The target was the acyl carrier protein from Streptomyces.

Target sequence: MSRTEKIQQYIEERFLVEFGGDLDADTDLFKAGVIDSFGYIQLMNFLEDEFAFQMDEADILTDVFVSLSSIDDFVARKLAEPNPR

Starting nanobody: EVQLVESGGGLVQAGGSLRLSCAASGFTVSDSSMGWYRQAPGKQRVVVASINPRGSTQYSNSVKGRFTISRDNAKNTVYLQMNSLKPEDTAVYYCAKDGISYDGDRLTIYFYWGQGTQVTVSS

This is the structural model for those sequences.
């Protein structure tokens, strides 16, 4: 599966939602009530494990990535970086 | 002032049980998302369990089926019941309360932490 498909599938399964209906890639998942602070942290841990990179917690808690598209863009940027942490 | 005080940690043999408590003050636990994190030596602090205001719970895969988060609103306290403990559960356990802040359209998440309680599981 593609990067985007893996992220989308995790969100749908963990938070019991489906993209394509009421949700699109740009929907703010916090305002929609799909995800909360702890769910966001679990999602970020999933991304580290699935895509084998490390993240700085401060970077993900300020200017939070609230949508599928912004989360996907963040992962793409991390995979393009040579920095291990 | 938000304060979180963890207790109930200790040394326990593998297969044993412990119940951690988090006494909260400065807010009502049922109005916030609350959670437990743990940090093993040399490792990052990771989320273990959470409970939201509606009472919905989430667990990491490593503890699902063994740990239970709950709360007692009369005591303003959050609990973590840990059963079937394993040596890999050895860590400092932290109680956490979430907070969010908007600056315009920018969302910031921050957490309030307790001081932690040590759990050591011997083989």
């Amino acid at each position: 599966m593609s990067r985007t498909e893996k992220i989308q599938q995790y969100i749908e399964e963990r938070f019991l939602v489906e993209f394509g209906g009421d949700l699109d890639a740009d929907t703010d998942l916090f305002k929609a009530g799909v995800i909360d602070s702890f769910g966001y942290i679990q999602l970020m841990n999933f991304l580290e494990d699935e895509f084998a990179f490390q993240m700085d917690e401060a970077d993900i808690l300020t200017d939070v990535f609230v949508s599928l598209s912004s989360i996907d863009d963040f992962v793409a940027r991390k995979l393009a970086e040579p920095n291990p942490r | 002032e938000v304060q979180l005080v963890e207790s109930g940690g200790g040394l326990v043999q593998a297969g044993g049980s412990l119940r951690l408590s988090c006494a909260a003050s400065g807010f009502t636990v049922s109005d916030s998302s609350m959670g437990w994190y743990r940090q093993a030596p040399g490792k990052q602090r990771v989320v273990v369990a959470s409970i939201n205001p509606r009472g919905s719970t989430q667990y990491s895969n490593s503890v699902k089926g063994r740990f239970t988060i709950s709360r007692d609103n009369a005591k303003n306290t959050v609990y973590l019941q840990m059963n079937s403990l394993k040596p890999e559960d050895t860590a400092v356990y932290y109680c956490a309360k979430d907070g969010i802040s908007y600056d315009g359209d920018r969302l910031t998440i921050y957490f309030y932490w307790g001081q932690g309680t040590q759990v050591t599981v011997s083989s």

All structures and binding changes reflect computational predictions, not measurements.

Trial 1 made three substitutions in the binder's CDR3 (numbered sequentially along the chain): D to L at position 98, L to P at position 107 and T to S at position 108. D98 had hydrogen-bonded to target S37, and T108 had only grazed the target. L107 had rested on target F30, V64 and V66, pairing its backbone with D63 and V64. Binding was expected to be far weaker than that of the starting design, which remained the current lead. No reliable complex emerged. Proline lacks an amide hydrogen and may have broken the backbone pairing, although its effect was not isolated.

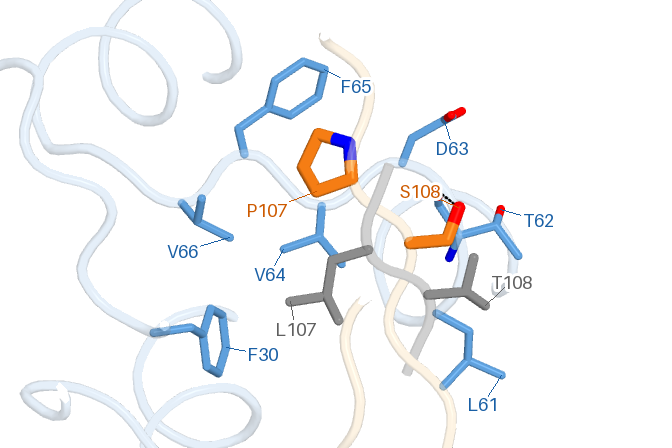
L to P at position 107 and T to S at position 108 near target F30 and L61 through V66, with old side chains gray, new ones orange and target residues blue. Each close-up shows one of several predicted models, with close polar atoms joined by dashes; the description keeps to bonds found in a majority of the models.

Trial 2 substituted M to L at position 34, a CDR1 residue that only brushed target F38. The change was predicted to be neutral for binding and was not kept. Leucine made equally marginal contact, suggesting little direct role for this side chain.

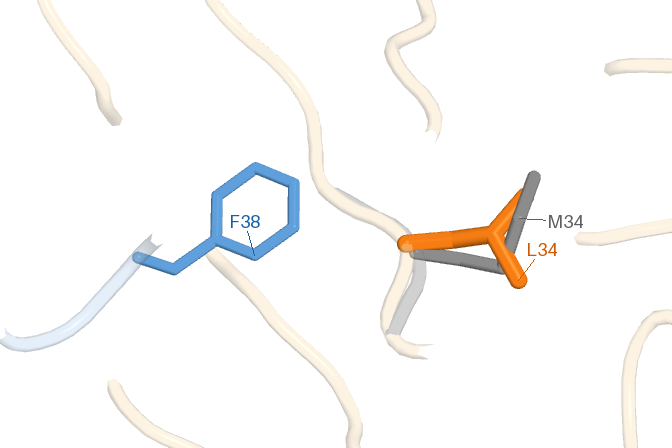
M to L at position 34, beside target F38.

Trial 3 changed F to S at position 111 in CDR3, where the ring had lain against target S37, F38, I41 and L61. Predicted affinity fell sharply relative to the current lead. The binder could not be placed with confidence, probably because a small polar serine could not cover this largely hydrophobic patch.

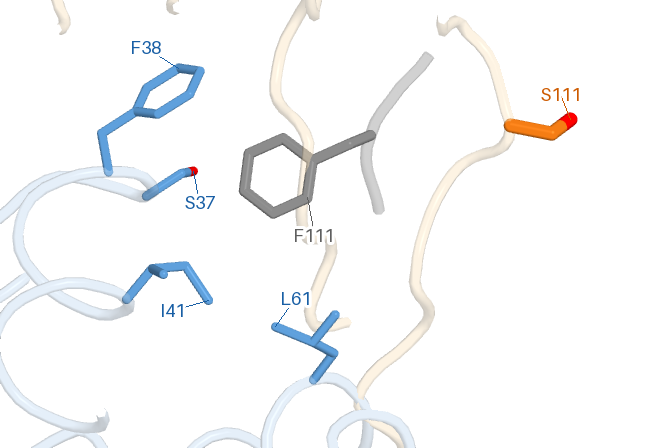
F to S at position 111, overlaid on the earlier pose, with target S37, F38, I41 and L61.

Trial 4 introduced Y to E at position 59 in CDR2, at the fringe of target R14 and Q42. Binding was expected to be on par with the current lead's, and tyrosine stayed. The glutamate remained peripheral, forming no salt bridge to R14 despite their opposite charges.

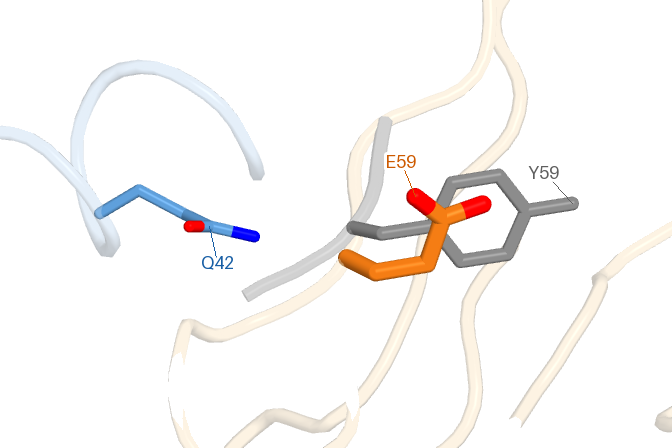
Y to E at position 59, near target Q42.

Trial 5 changed I to F at position 109. This CDR3 isoleucine had sat among target F30, S37, Y40, L61 and V64, with a backbone hydrogen bond to L61. The substitution was modelled as strongly destabilizing for binding. No dependable pose was found, suggesting that the pocket could not accommodate a bulkier ring.

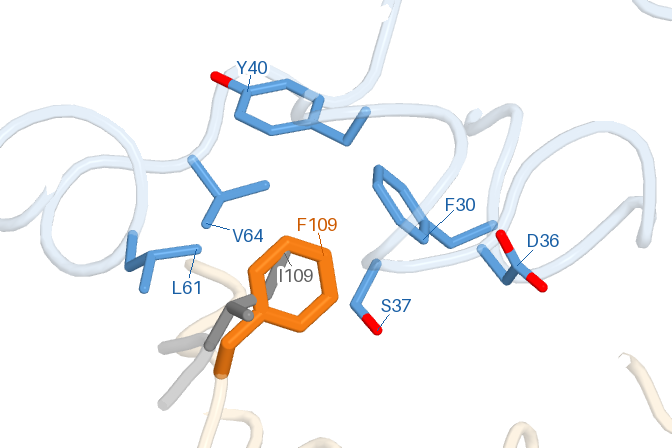
I to F at position 109, among target F30, S37, Y40, L61 and V64.

Trial 6 substituted D to F at position 98, replacing the aspartate that hydrogen-bonded to target S37. Computed affinity dropped steeply. The binding arrangement became uncertain, plausibly because a large nonpolar ring offered the serine no hydrogen-bond partner.

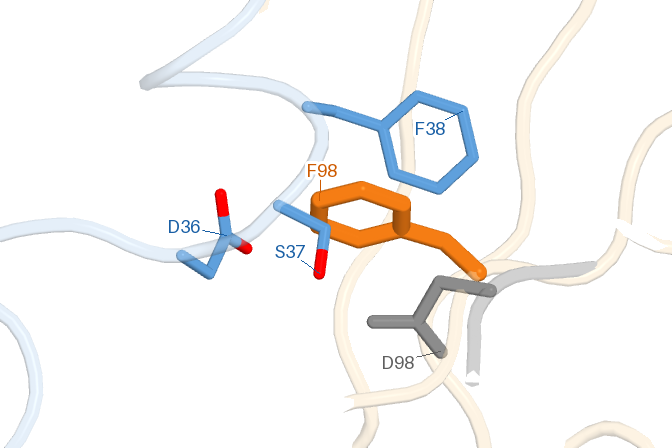
D to F at position 98, overlaid on the earlier pose, with target D36, S37 and F38.

Trial 7 changed A to V at position 96, at the base of CDR3, where alanine had contacted target F38. This variant was expected to bind more strongly and became the current lead. Valine met the same ring, and its extra methyl groups probably filled the neighboring space more snugly.

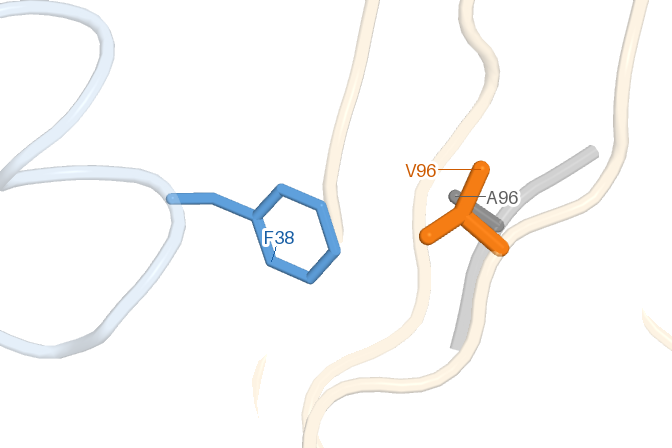
A to V at position 96, beside target F38.

Trial 8 repeated M to L at position 34, still at the edge of target F38, now with binder V96 present. The prediction was neutral for binding, so methionine stayed. Leucine again only skimmed F38, and a contact between binder T108 and target T62 disappeared without evident cost.

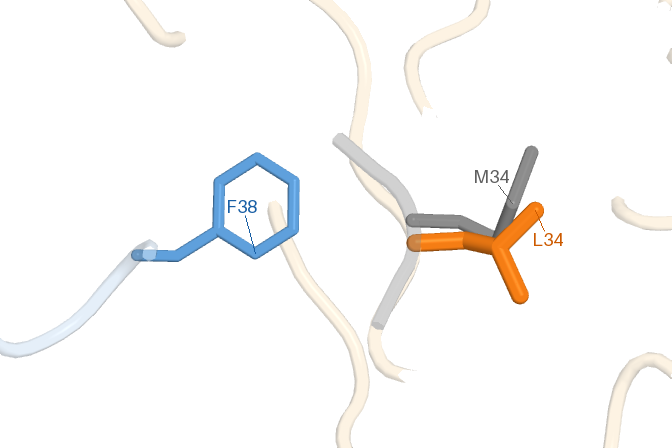
M to L at position 34, with target F38.

Trial 9 made the substitution Y to F at position 102 in CDR3. In the current lead, this tyrosine leaned on target K31 and hydrogen-bonded to D28. Predicted affinity decreased. Phenylalanine held no consistent target contact, and binder T108 lost touch with target T62. The hydroxyl had probably tethered the ring through its bond to D28.

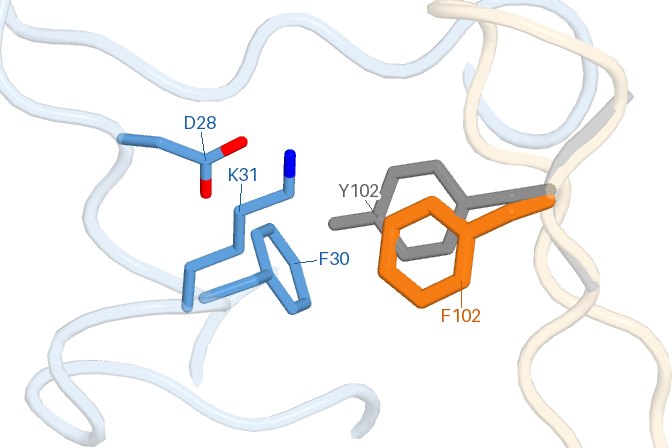
Y to F at position 102, near target D28, F30 and K31.

Trial 10 combined S to G at position 33 in CDR1, S to G at position 50 in CDR2 and I to L at position 109. Both serines had touched target F38, S33 had also hydrogen-bonded to target D36, and I109 had filled the pocket beside target Y40. Binding was expected to be much weaker than the current lead's. No trustworthy complex resulted. Lost serine contacts, more flexible loops or a poorly fitting leucine could each have contributed.

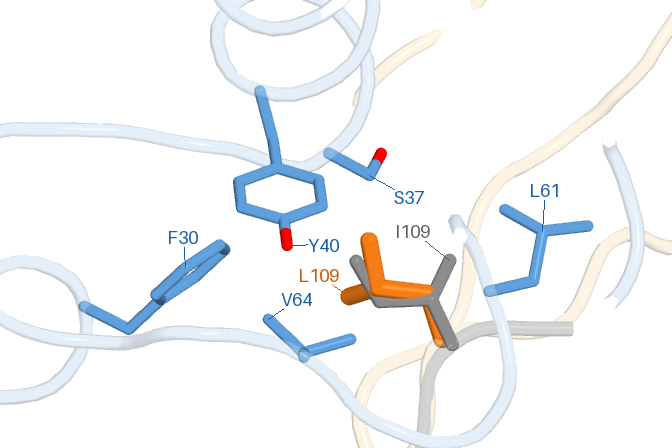
I to L at position 109, among target F30, S37, Y40, L61 and V64.

Trial 11 changed L to W at position 107, where leucine had covered target F30, V64 and V66. The substitution was computed to be severely destabilizing for binding. Tryptophan kept those contacts, reached target K31 and hydrogen-bonded to D28, while binder I100 met target F30 and binder Y102 bonded to K31. However, the backbone bond to target D63 vanished, as did the contact between binder F111 and target L61. The large indole may have shifted the loop, costing more than the added contacts returned.

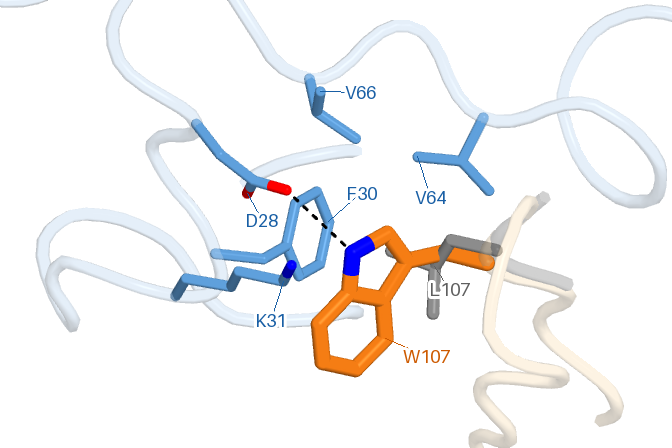
L to W at position 107, with target D28, F30, K31, V64 and V66.

Trial 12 substituted I to V at position 109, within the pocket lined by target F30, S37, Y40, L61 and V64. Modelled affinity fell far below the current lead's. Valine preserved the backbone bond and the other contacts but no longer reached Y40. Together with the phenylalanine result, this suggested a pocket closely matched to isoleucine.

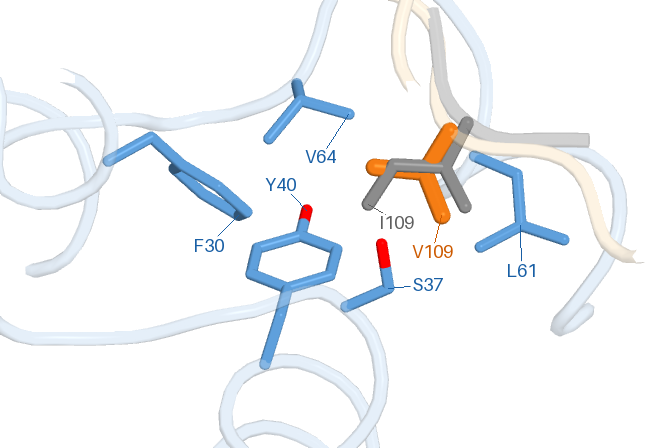
I to V at position 109, among target F30, S37, Y40, L61 and V64.

Trial 13 introduced G to L at position 35 in CDR1, where glycine had scarcely met target F38. Binding was expected to be weaker than the current lead's. Leucine and binder Q58 both engaged F38, and binder I100 reached target F30. However, binder S33 and Y37 lost F38, and S33 lost its hydrogen bond to target D36. The added bulk apparently displaced better interactions.

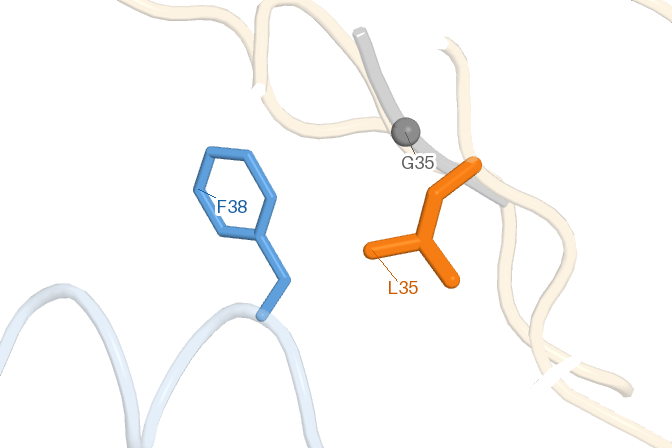
G to L at position 35, beside target F38.

Trial 14 combined M to L at position 34, D to E at position 98 and I to L at position 100. M34 had grazed target F38, D98 had contacted target S37 and F38 while hydrogen-bonding to the serine, and I100 in CDR3 had brushed S37. Predicted affinity increased, and all three substitutions entered the current lead.

E98 hydrogen-bonded to both the side chain and the backbone of target S37, despite lying near the like-charged D36. L100 settled against target F30, L34 stayed marginal, and binder S33 gained packing against D36. Binder T108 and F111 lost contact with target T62 and L61, respectively. Given the earlier neutral results at position 34, the longer reach of glutamate or the new hydrophobic contact of L100 seemed the likelier cause, but neither was tested alone.

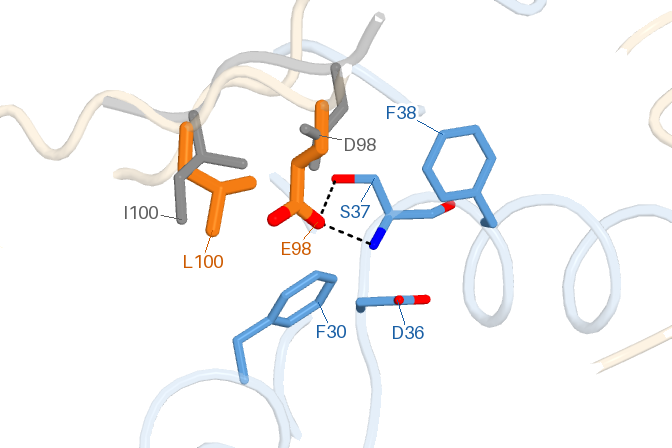
D to E at position 98 and I to L at position 100, with target F30, D36, S37 and F38.

Trial 15 changed Q to L at position 58 in CDR2, where glutamine had made only glancing contact with target R14, F15, D36, G39 and Q42. The substitution was predicted to stabilize binding and was carried forward. Leucine lay against R14, probably using the nonpolar stretch of the arginine side chain, and binder framework residue V47 regained contact with target I41.

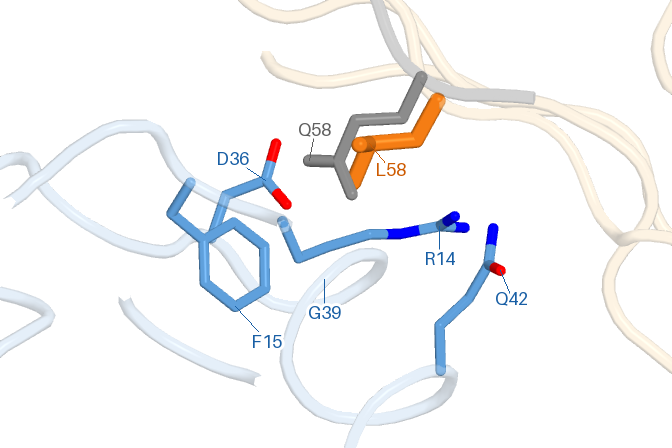
Q to L at position 58, near target R14, F15, D36, G39 and Q42.

Trial 16 combined L to M at position 34, L to N at position 100 and F to V at position 111. In the current lead, L34 and L100 only skimmed target F38 and S37, respectively, whereas F111 pressed against target S37, F38 and I41. Computed affinity decreased greatly. M34 remained marginal, N100 made no persistent contact, and V111 merely grazed S37. Binder V47 gained target F38, while binder R106 lost target D63. Removal of the aromatic ring was a likely cause, consistent with trial 3, although the asparagine may also have contributed.

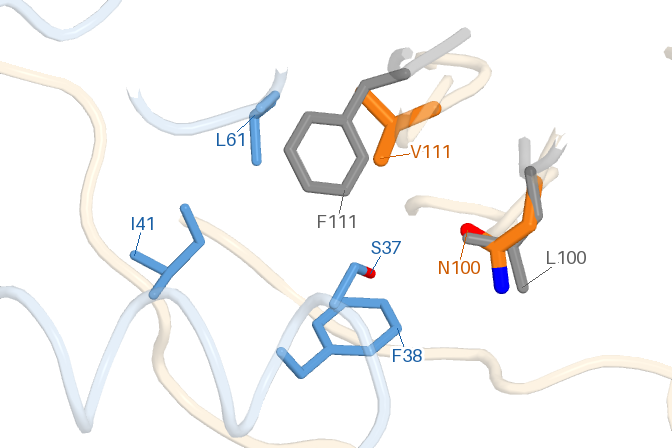
F to V at position 111 and L to N at position 100, with target S37, F38, I41 and L61.

The best design came from trial 15 and was predicted to bind far more strongly than the starting nanobody, with a confidently modelled interface. It carried M to L at position 34, Q to L at position 58, A to V at position 96, D to E at position 98 and I to L at position 100.

Final sequence: EVQLVESGGGLVQAGGSLRLSCAASGFTVSDSSLGWYRQAPGKQRVVVASINPRGSTLYSNSVKGRFTISRDNAKNTVYLQMNSLKPEDTAVYYCVKEGLSYDGDRLTIYFYWGQGTQVTVSS

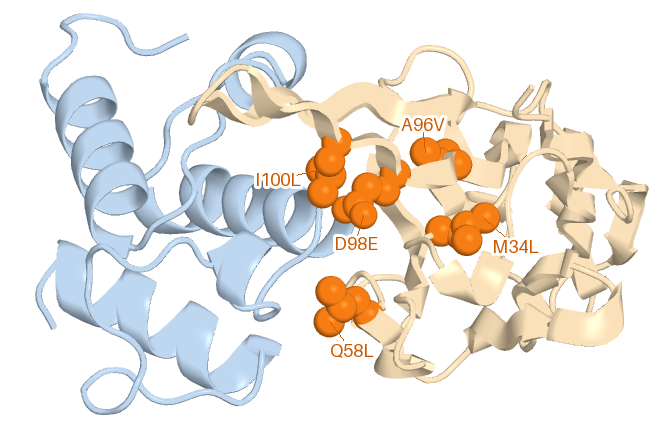
The whole final complex, with the target pale blue, the binder pale orange and the substituted side chains as orange spheres.

Overall, the predictions favored a binder whose CDR3 fitted closely over the target's hydrophobic surface. This meant leucine at position 107 on target F30, V64 and V66, isoleucine at 109 reaching target Y40, and phenylalanine at 111 on target F38 and I41, with backbone pairing to target L61, D63 and V64 intact. They also favored an acidic hydrogen-bond acceptor at position 98 for target S37, tyrosine at 102 near target D28 and K31, and modest aliphatic side chains at 96 and 58, namely valine against target F38 and leucine against target R14. They disfavored added bulk at binder positions 35, 107 and 109, smaller residues at 109 and 111, a nonpolar ring at 98 and removal of the hydroxyl at 102.